The target is the DUF4911 domain-containing protein from Sandaracinus amylolyticus.

Target sequence: MSDTTDGASHVPLGEGLVVRRLRMQPSDIVRLRGILAGYDGLASAHGDRTGVVVLVTTTDREAELDEWLEDVAREIALEVIAE

Starting antibody Fv, numbered sequentially along each chain: VH: DVQLQESGPSLVKPSQTLSLTCSVTGDSIRYKALSWIRKFPGNRLEYMGYVSYVDTTYYNPSLKSRISITRDTSKNQYYLDLNSVTTEDTATYYCANIFLEYWGQGTLVTVSA VL: DIVLTQSPATLSVTPGNSVSLSCRASQSVDTNLHWYQQKSHESPRLLIKFASFLESGIPSRFSGSGSGTDFTLSINSVETEDFGMYFCQQNINRPYTFGGGTKLEIK

Computed backbone of the complex, before any changes:
């Protein structure tokens, strides 16, 4: 365990965040955010105009996020970006 | 980078099942999705369907229950089965990523008695 | 299904001249309209995505415009390697559909 902060911000413990990177049609980002809004704080979603979406949650919700993402993948044509 | 290569028979008899493989190199398909497209004589393109990385499928209603798209992540391959073919299924068949950005080279399948 | 109608079916041009190819959709596709080139014995090649964004590696003489139902692919100063088939494709609604194509040929 180590503190990685520079003093201006505190990153939750380095193992405390889970990140998933997705690719979808840019127009589907609105749909994804609408679906996510129904899941009371499950993750934050940060999309760009190229169709890349970054989902961020906490480690204790990783399994829930992955289950949610599998359900979303049944409705939205998307891929998960490795690395 | 990622490369797609279609393979399978070039001749299929009417009423049989057309079975094609799309082999993927340069990346794992574990989190990828893939589309099948065909081009008929006369330059008409038809989107056939896709399989998602959670194995959920979408099929063009024009193909109804005749089409099946599957994958095997251990072989890094996708598959197309089209049942009960007729001469109207003669076409060049392509696999492409789900965003239709990169395509295999295509394989001509002739359906003939 | 959304029908994409391309015109003209065949377009003859002398190299060095400019051309425009039309794609008209039967209902709005917003900007979810993409252009492909297919030369003899090759696979389709993405040229323009989302009506107007040039794909990486495509020469700047290609450009696209339009939204809704009317779309244009423009080729400034056609080169001999540009001859072949051109298709538009929509992905706003399933099933995704292609236009019937425009053949660009030497005059």
């Amino acid at each position: 365990m180590s503190d990685t902060t520079d003093g201006a911000s505190h990153v939750p413990l380095g193992e405390g965040l889970v990140v998933r990177r997705l690719r979808m049609q840019p127009s589907d980002i609105v749909r994804l955010r609408g679906i996510l809004a129904g899941y009371d704080g499950l993750a934050s979603a940060h999309g760009d105009r190229t169709g890349v979406v970054v989902l961020v949650t906490t480690t204790d919700r990783e399994a829930e996020l992955d289950e949610w993402l599998e359900d979303v993948a049944r409705e939205i044509a998307l891929e998960v970006i490795a690395e | 980078d990622v490369q797609l290569q279609e393979s399978g028979p070039s001749l299929v008899k009417p009423s049989q099942t057309l079975s094609l493989t799309c082999s993927v190199t340069g990346d794992s398909i574990r989190y990828k999705a893939l589309s099948w497209i065909r081009k008929f004589p006369g330059n008409r393109l038809e989107y056939m369907g896709y399989v998602s990385y959670v194995d959920t499928t979408y099929y063009n209603p024009s193909l109804k229950s005749r089409i099946s798209i599957t994958r095997d992540t251990s072989k890094n391959q996708y598959y197309l089965d089209l049942n009960s073919v007729t001469t109207e299924d003669t076409a060049t068949y392509y696999c492409a990523n789900i965003f239709l950005e990169y395509w295999g080279q295509g394989t001509l399948v002739t359906v003939s008695a | 299904d959304i029908v994409l109608t391309q015109s003209p079916a065949t377009l003859s041009v002398t190299p060095g001249n400019s051309v425009s190819l039309s794609c008209r959709a039967s209902q709005s596709v917003d900007t979810n309209l993409h252009w492909y080139q297919q030369k003899s014995h090759e696979s389709p090649r993405l040229l323009i995505k989302f009506a107007s964004f040039l794909e990486s590696g495509i020469p700047s003489r290609f450009s696209g415009s339009g939204s809704g139902t009317d779309f244009t692919l423009s080729i400034n100063s056609v080169e001999t390697e540009d001859f072949g088939m051109y298709f538009c494709q929509q992905n706003i609604n399933r099933p995704y559909t292609f236009g019937g194509g425009t053949k660009l040929e030497i005059k």

All structures and binding effects here are computed estimates that would need confirming by experiment.

## Mutant 1

Heavy-chain Thr56→Trp leaves predicted binding about unchanged. Both side chains at this CDR-H2 position lie against Arg74 on a target helix, so the large indole finds no new partner. Light-chain Asn32 gains hydrogen bonds to target Gln25 and Ser27, while heavy-chain Val54 loses touch with target Ala73. The starting design remains the running best.

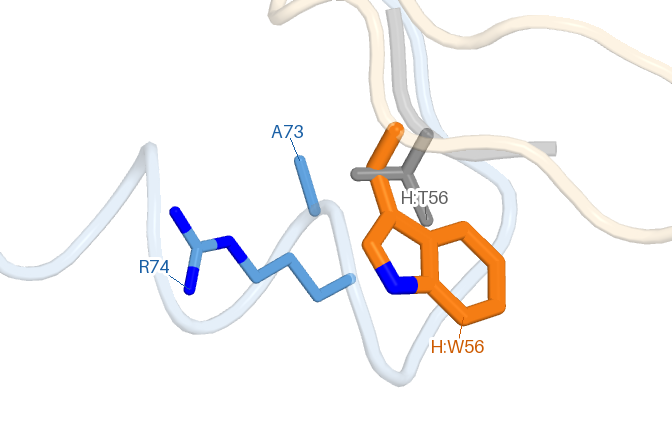
Heavy-chain Thr56→Trp beside target Ala73 and Arg74, with the old side chain in gray, the new one in orange and target residues in blue. Here and below, any dashes link polar atoms that lie close in one sampled model; only those that persist from model to model count as bonds in the text.

## Mutant 2

Light-chain Phe50→Gln, in CDR-L2, is predicted to improve binding. Glutamine rests on target Pro26 just as the ring did. Meanwhile, light-chain Asn32 gains a hydrogen bond to target Ser27, and light-chain Asn91 settles against target Gln25. A flexible amide may suit these polar surroundings better than a rigid hydrophobic ring. This mutant becomes the running best.

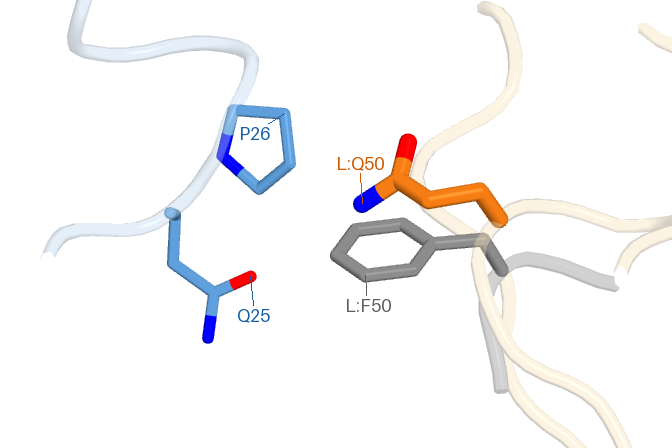
Light-chain Phe50→Gln with target Gln25 and Pro26.

## Mutant 3

Heavy-chain Tyr50→Asn, Phe99→Val and Glu101→Trp together come out far behind in the prediction. In the running best, Tyr50 in CDR-H2 touches target Ala77. In CDR-H3, Phe99 covers target Arg23, Met24, Gln25 and Glu79, and Glu101 forms a salt bridge with Arg23. The mutant cannot be placed reliably on the target. Losing two rings and a charge pair is a plausible cause, but their shares cannot be separated.

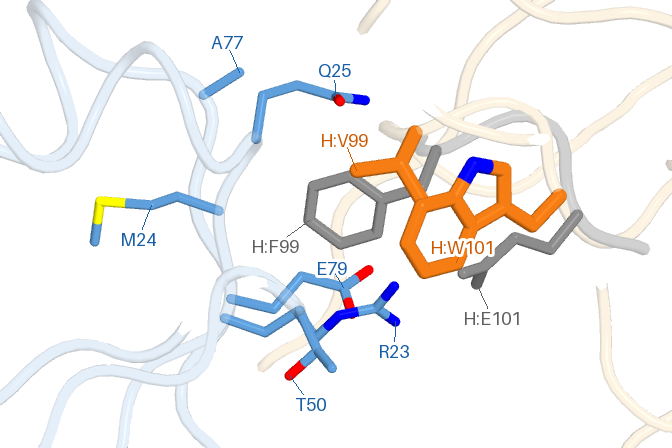
Heavy-chain Phe99→Val and Glu101→Trp, laid onto the earlier design's pose, with target Arg23, Met24, Gln25, Thr50, Ala77 and Glu79.

## Mutant 4

Heavy-chain Tyr31→Ser is expected to hurt binding. This CDR-H1 residue lies against Val80 in a target loop and shares a backbone-to-backbone hydrogen bond with it. Serine keeps both interactions and adds a hydrogen bond, and light-chain Arg94 reaches target Arg74 and Glu75. However, heavy-chain Tyr53 and Val54 both lose target Ala73. A large ring at position 31 may support nonpolar packing that extra hydrogen bonds cannot replace.

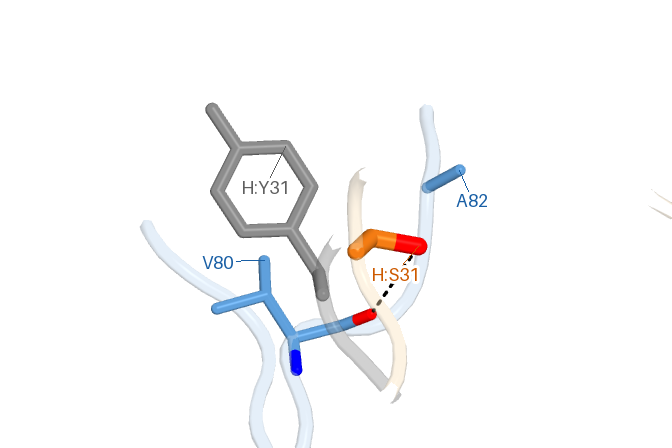
Heavy-chain Tyr31→Ser with target Val80 and Ala82.

## Mutant 5

With light-chain Gln50→Gly, the design scores below the running best. Glycine has no side chain to lay on target Pro26, and nothing replaces the lost contact. The earlier benefit of glutamine therefore seems to involve more than removing the phenylalanine ring.

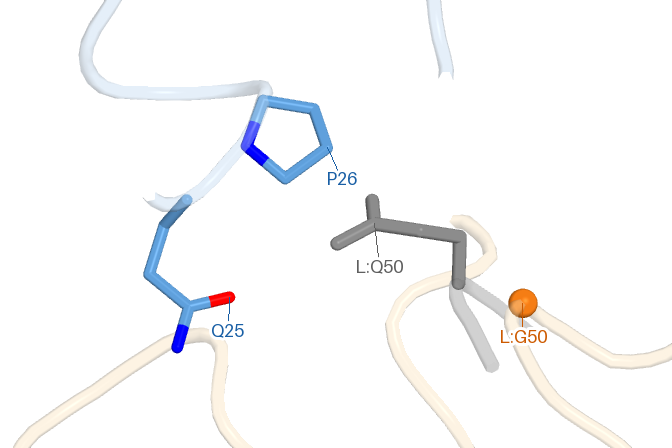
Light-chain Gln50→Gly with target Gln25 and Pro26.

## Mutant 6

Combining heavy-chain Val54→Pro and Glu101→Gly with light-chain Gln50→Arg gives a large predicted loss. The original residues respectively touch the target helix at Glu70, Ala73 and Arg74, pair with target Arg23, and rest on target Pro26. No dependable binding arrangement emerges for the mutant. Proline could distort CDR-H2, glycine removes the salt bridge, and arginine adds positive charge near a target surface that already carries arginines. Any of these could contribute.

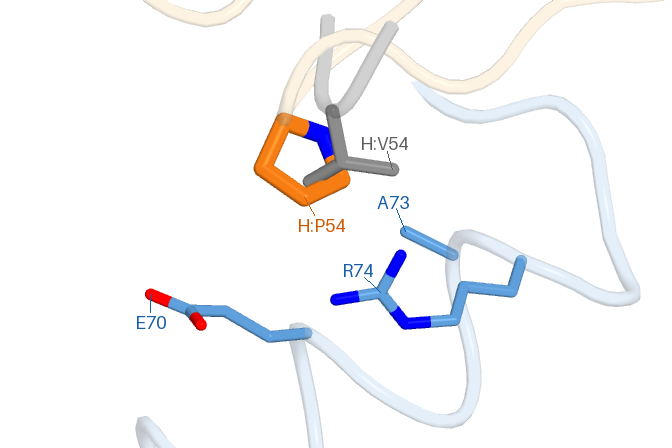
Heavy-chain Val54→Pro with target Glu70, Ala73 and Arg74.

## Mutant 7

Heavy-chain Tyr31→Trp and Tyr50→Trp, together with light-chain Thr31→Asp, come out level in the prediction. The tryptophans keep the tyrosines' contacts with target Val80 and Ala77, and light-chain position 31, in CDR-L1, has no lasting contact before or after. Light-chain Gln50 trades target Pro26 for a hydrogen bond to the backbone of target Arg49. Light-chain Asn32 loses its bond to target Ser27, and light-chain Arg94 approaches the similarly charged target Arg31. These shifts may cancel, and the running best stands.

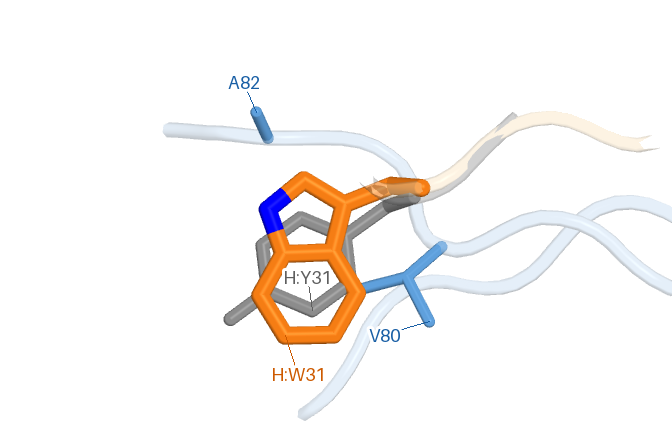
Heavy-chain Tyr31→Trp with target Val80 and Ala82.

## Mutant 8

Heavy-chain Thr56→Leu is predicted to impair binding severely. Leucine lies against target Arg74 as threonine does, and the other contacts hold, so they do not explain the drop. Size alone is an unlikely cause, since the larger tryptophan is tolerated here.

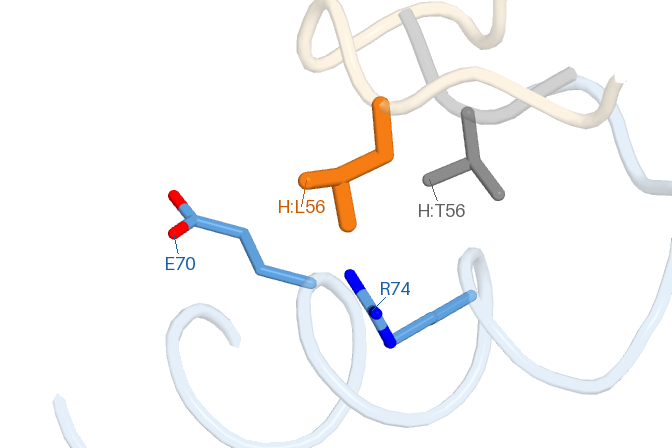
Heavy-chain Thr56→Leu with target Glu70 and Arg74.

## Mutant 9

Heavy-chain Tyr53→Trp makes no clear difference to predicted binding. Tyrosine in CDR-H2 covers a nonpolar patch formed by target Ala73, Leu78 and Val80. Tryptophan keeps these contacts, extends to target Leu69 and Glu70, and hydrogen-bonds to the Leu78 backbone, while light-chain Asn91 stops packing against target Gln25. The wider footprint brings no net advantage, so tyrosine stays.

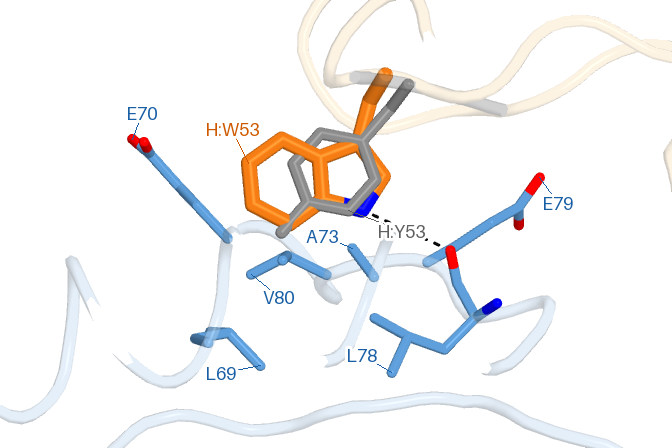
Heavy-chain Tyr53→Trp with target Leu69, Glu70, Ala73, Leu78, Glu79 and Val80.

## Mutant 10

Heavy-chain Tyr31→Trp with light-chain Thr31→Asp and Asn91→Ser yields a predicted gain. Trp31 preserves the backbone bond and packing with target Val80, and Asp31 makes no stable contact. In CDR-L3, the smaller Ser91 keeps the hydrogen bond to target Gln25 without pressing against it. Heavy-chain Ile98 now reaches target Leu78, though light-chain Asn32 loses its bond to target Ser27.

Mutant 7 shares both position 31 substitutions but differs at heavy-chain 50 as well as light-chain 91, so serine cannot take sole credit. All three substitutions enter the running best.

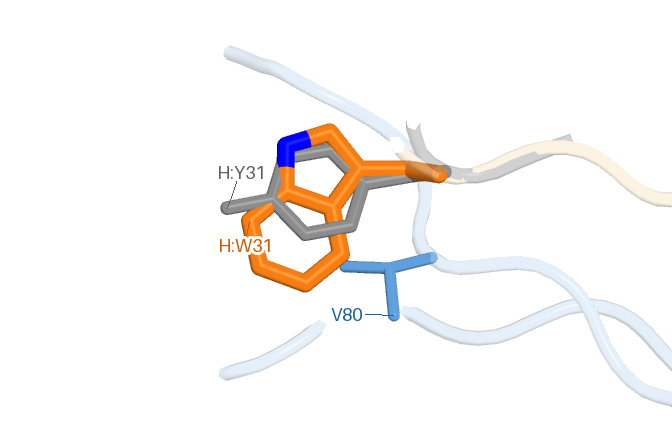
Heavy-chain Tyr31→Trp with target Val80.

## Mutant 11

Heavy-chain Phe99→Trp scores below the running best. The indole touches the same target residues, Arg23, Met24, Gln25 and Glu79, and adds a hydrogen bond to Glu79. Yet neighboring heavy-chain Ile98 loses target Ala77 and Leu78, and heavy-chain Val54 loses target Glu70. The larger ring may gain its bond at the expense of the surrounding fit.

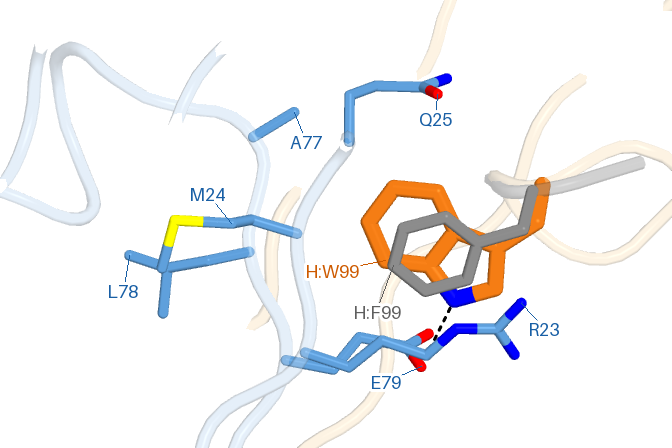
Heavy-chain Phe99→Trp with target Arg23, Met24, Gln25, Ala77, Leu78 and Glu79.

## Mutant 12

Heavy-chain Tyr53→Trp and Phe99→Trp, plus light-chain Tyr96→Gln, are expected to hurt binding. Trp53 again spreads along the target helix, but Trp99 misses target Gln25, and heavy-chain Ile98 loses target Ala77, Leu78 and Glu79. In CDR-L3, Gln96 gives up tyrosine's faint contact with Gln25. The disturbance around Ile98 resembles that caused by Trp99 alone, making it a likely contributor.

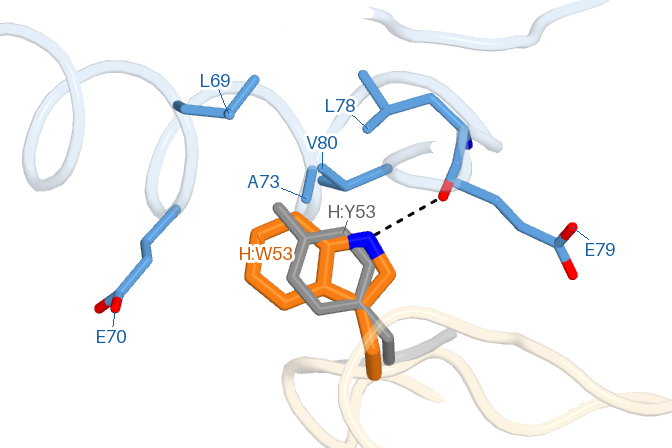
Heavy-chain Tyr53→Trp with target Leu69, Glu70, Ala73, Leu78, Glu79 and Val80.

## Mutant 13

A large predicted loss follows heavy-chain Phe99→Pro. Proline still touches target Arg23, Met24 and Gln25 but no longer reaches Glu79, and heavy-chain Ile98 loses Leu78 and Glu79. The light chain fares better locally: Ser91 adds contacts with target Gln25 and Ser27, and Lys49 exchanges its closeness to the like-charged target Arg23 for a bond to the backbone of target Thr50. These gains apparently cannot offset CDR-H3's reduced hold on the target loop.

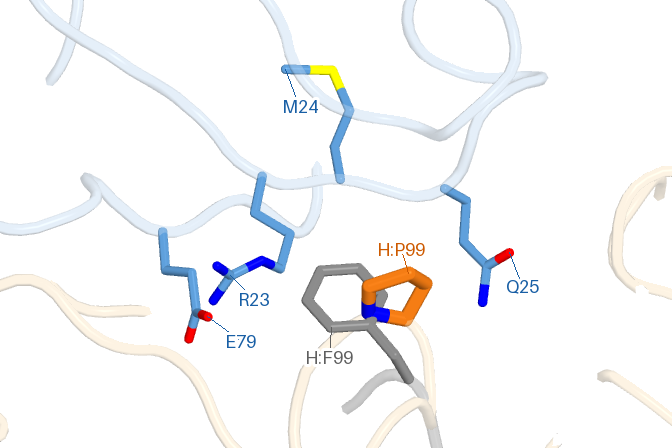
Heavy-chain Phe99→Pro with target Arg23, Met24, Gln25 and Glu79.

## Mutant 14

Heavy-chain Trp31→Tyr, Lys32→Leu and Phe99→Trp put the design far behind in the prediction. Tyr31 retains the interactions with target Val80. Leu32 still touches target Glu79 but removes a positive charge beside that acid. Trp99 hydrogen-bonds to Glu79 and spreads onto target Ala77 and Leu78, while heavy-chain Ile98 again loses Leu78. The setback exceeds that of Trp99 alone, suggesting a further cost from one or both CDR-H1 substitutions.

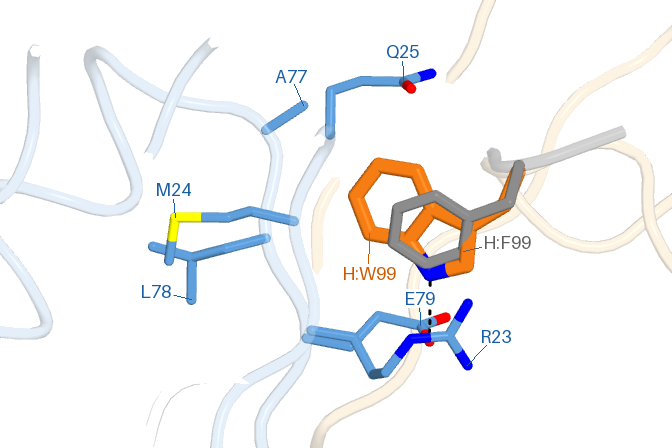
Heavy-chain Phe99→Trp with target Arg23, Met24, Gln25, Ala77, Leu78 and Glu79.

## Mutant 15

Light-chain Tyr96→Glu comes out ahead in the prediction. Tyrosine only grazes target Gln25, and glutamate has no persistent target contact. The one addition is a hydrogen bond from light-chain Gln50 to the backbone of target Arg49. The benefit therefore seems indirect, perhaps from a small repositioning or from negative charge complementing the target's arginines, though no new salt bridge appears. Glu96 joins the running best.

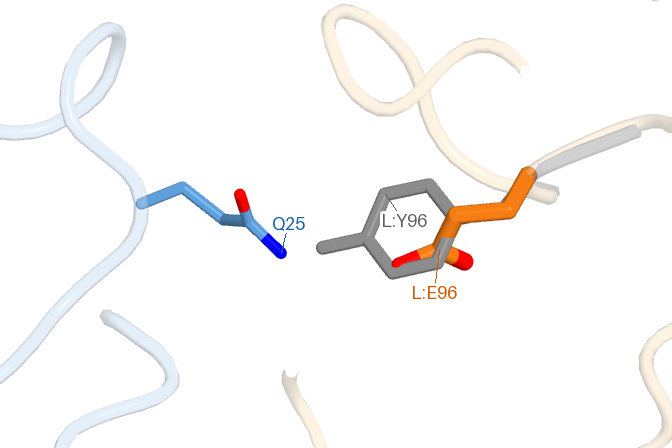
Light-chain Tyr96→Glu with target Gln25.

## Mutant 16

Heavy-chain Val54→Thr, Thr56→Lys and Glu101→Lys are predicted to impair binding greatly. Before the change, Val54 touches target Ala73 and Arg74, Thr56 touches Arg74, and Glu101 pairs with target Arg23. Afterward, the antibody's position on the target is uncertain. Both lysines occupy sites that faced arginines, so repulsion and the lost salt bridge are reasonable suspects, although neither is tested alone.

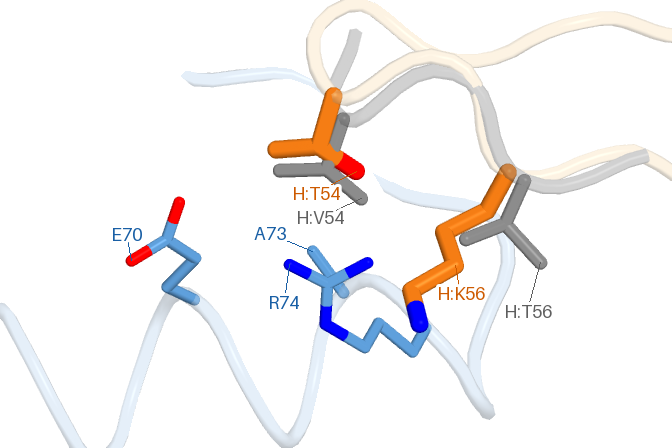
Heavy-chain Val54→Thr and Thr56→Lys, laid onto the earlier design's pose, with target Glu70, Ala73 and Arg74.

## Mutant 17

Heavy-chain Ile98→Thr scores far below the running best. Isoleucine in CDR-H3 fits against the target loop at Ala77, Leu78 and Glu79. The shorter, more polar threonine merely brushes target Gln25, Ala77 and Glu79. This single substitution suggests that hydrophobic bulk at position 98 is central to the interface.

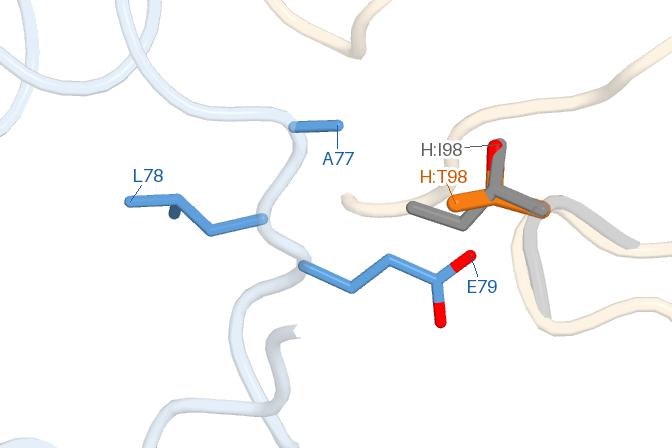
Heavy-chain Ile98→Thr with target Ala77, Leu78 and Glu79.

## Mutant 18

Heavy-chain Tyr53→Trp and Phe99→Met with light-chain Ser91→Asn produce a large predicted loss. Trp53 makes its broader contacts again, and Asn91 both bonds to and packs against target Gln25. Met99, like proline, fails to reach target Glu79. Light-chain Gln50 returns to target Pro26 and gives up the Arg49 backbone. Trp53 was neutral in an earlier background, so suspicion falls more on the other two substitutions.

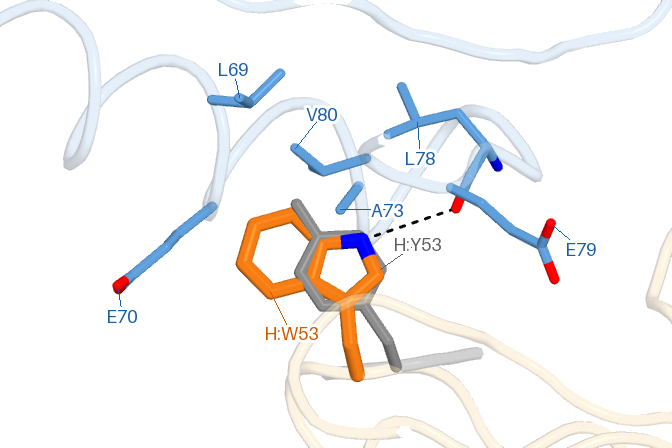
Heavy-chain Tyr53→Trp with target Leu69, Glu70, Ala73, Leu78, Glu79 and Val80.

## The resulting design

Mutant 15 is the best overall, with a confidently modelled interface and predicted binding far better than at the start. It carries heavy-chain Tyr31→Trp and light-chain Thr31→Asp, Phe50→Gln, Asn91→Ser and Tyr96→Glu.

Final sequence: VH: DVQLQESGPSLVKPSQTLSLTCSVTGDSIRWKALSWIRKFPGNRLEYMGYVSYVDTTYYNPSLKSRISITRDTSKNQYYLDLNSVTTEDTATYYCANIFLEYWGQGTLVTVSA VL: DIVLTQSPATLSVTPGNSVSLSCRASQSVDDNLHWYQQKSHESPRLLIKQASFLESGIPSRFSGSGSGTDFTLSINSVETEDFGMYFCQQSINRPETFGGGTKLEIK

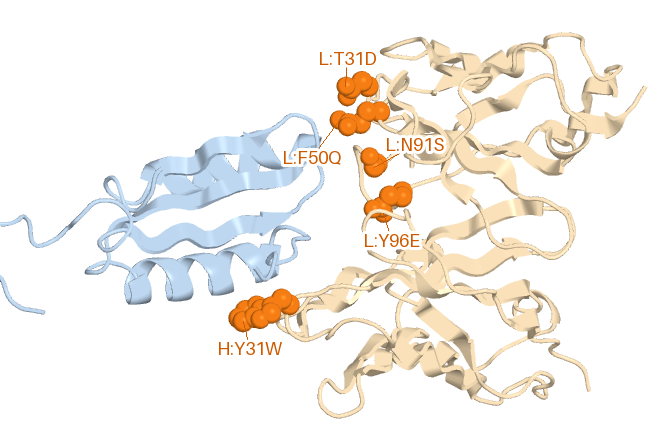
The whole final complex, with the target in pale blue, the antibody in pale orange and the side chains that differ from the start as orange spheres.

## What this target wants

The predictions favor a closely fitted heavy-chain core on the target loop from Ala77 to Val80. Hydrophobic Ile98 lies against this loop, and Phe99 bridges from Glu79 to target residues 23–25. CDR-H1 bonds to the loop through the backbones of positions 31 and 33, with an aromatic side chain preferred at 31 and Lys32 beside Glu79. In CDR-H2, Tyr50 covers target Ala77, an aromatic at 53 covers the nonpolar patch, and Val54 and Thr56 meet the helix. Heavy-chain Glu101 is worth keeping opposite target Arg23: every mutant lacking it fares far worse, though each has other substitutions too.

On the light chain, the predictions favor polar side chains: glutamine at 50 near target Pro26 and Arg49, a hydrogen-bonding residue at 91 for target Gln25, and glutamate at 96, which appears to act indirectly.

They disfavor replacing heavy-chain Phe99 with any residue tried, serine at heavy-chain 31, leucine at heavy-chain 56, threonine at heavy-chain 98 and glycine at light-chain 50. Positive charge facing the target's arginines also looks risky, as does gaining contacts at the cost of the packing around heavy-chain Ile98.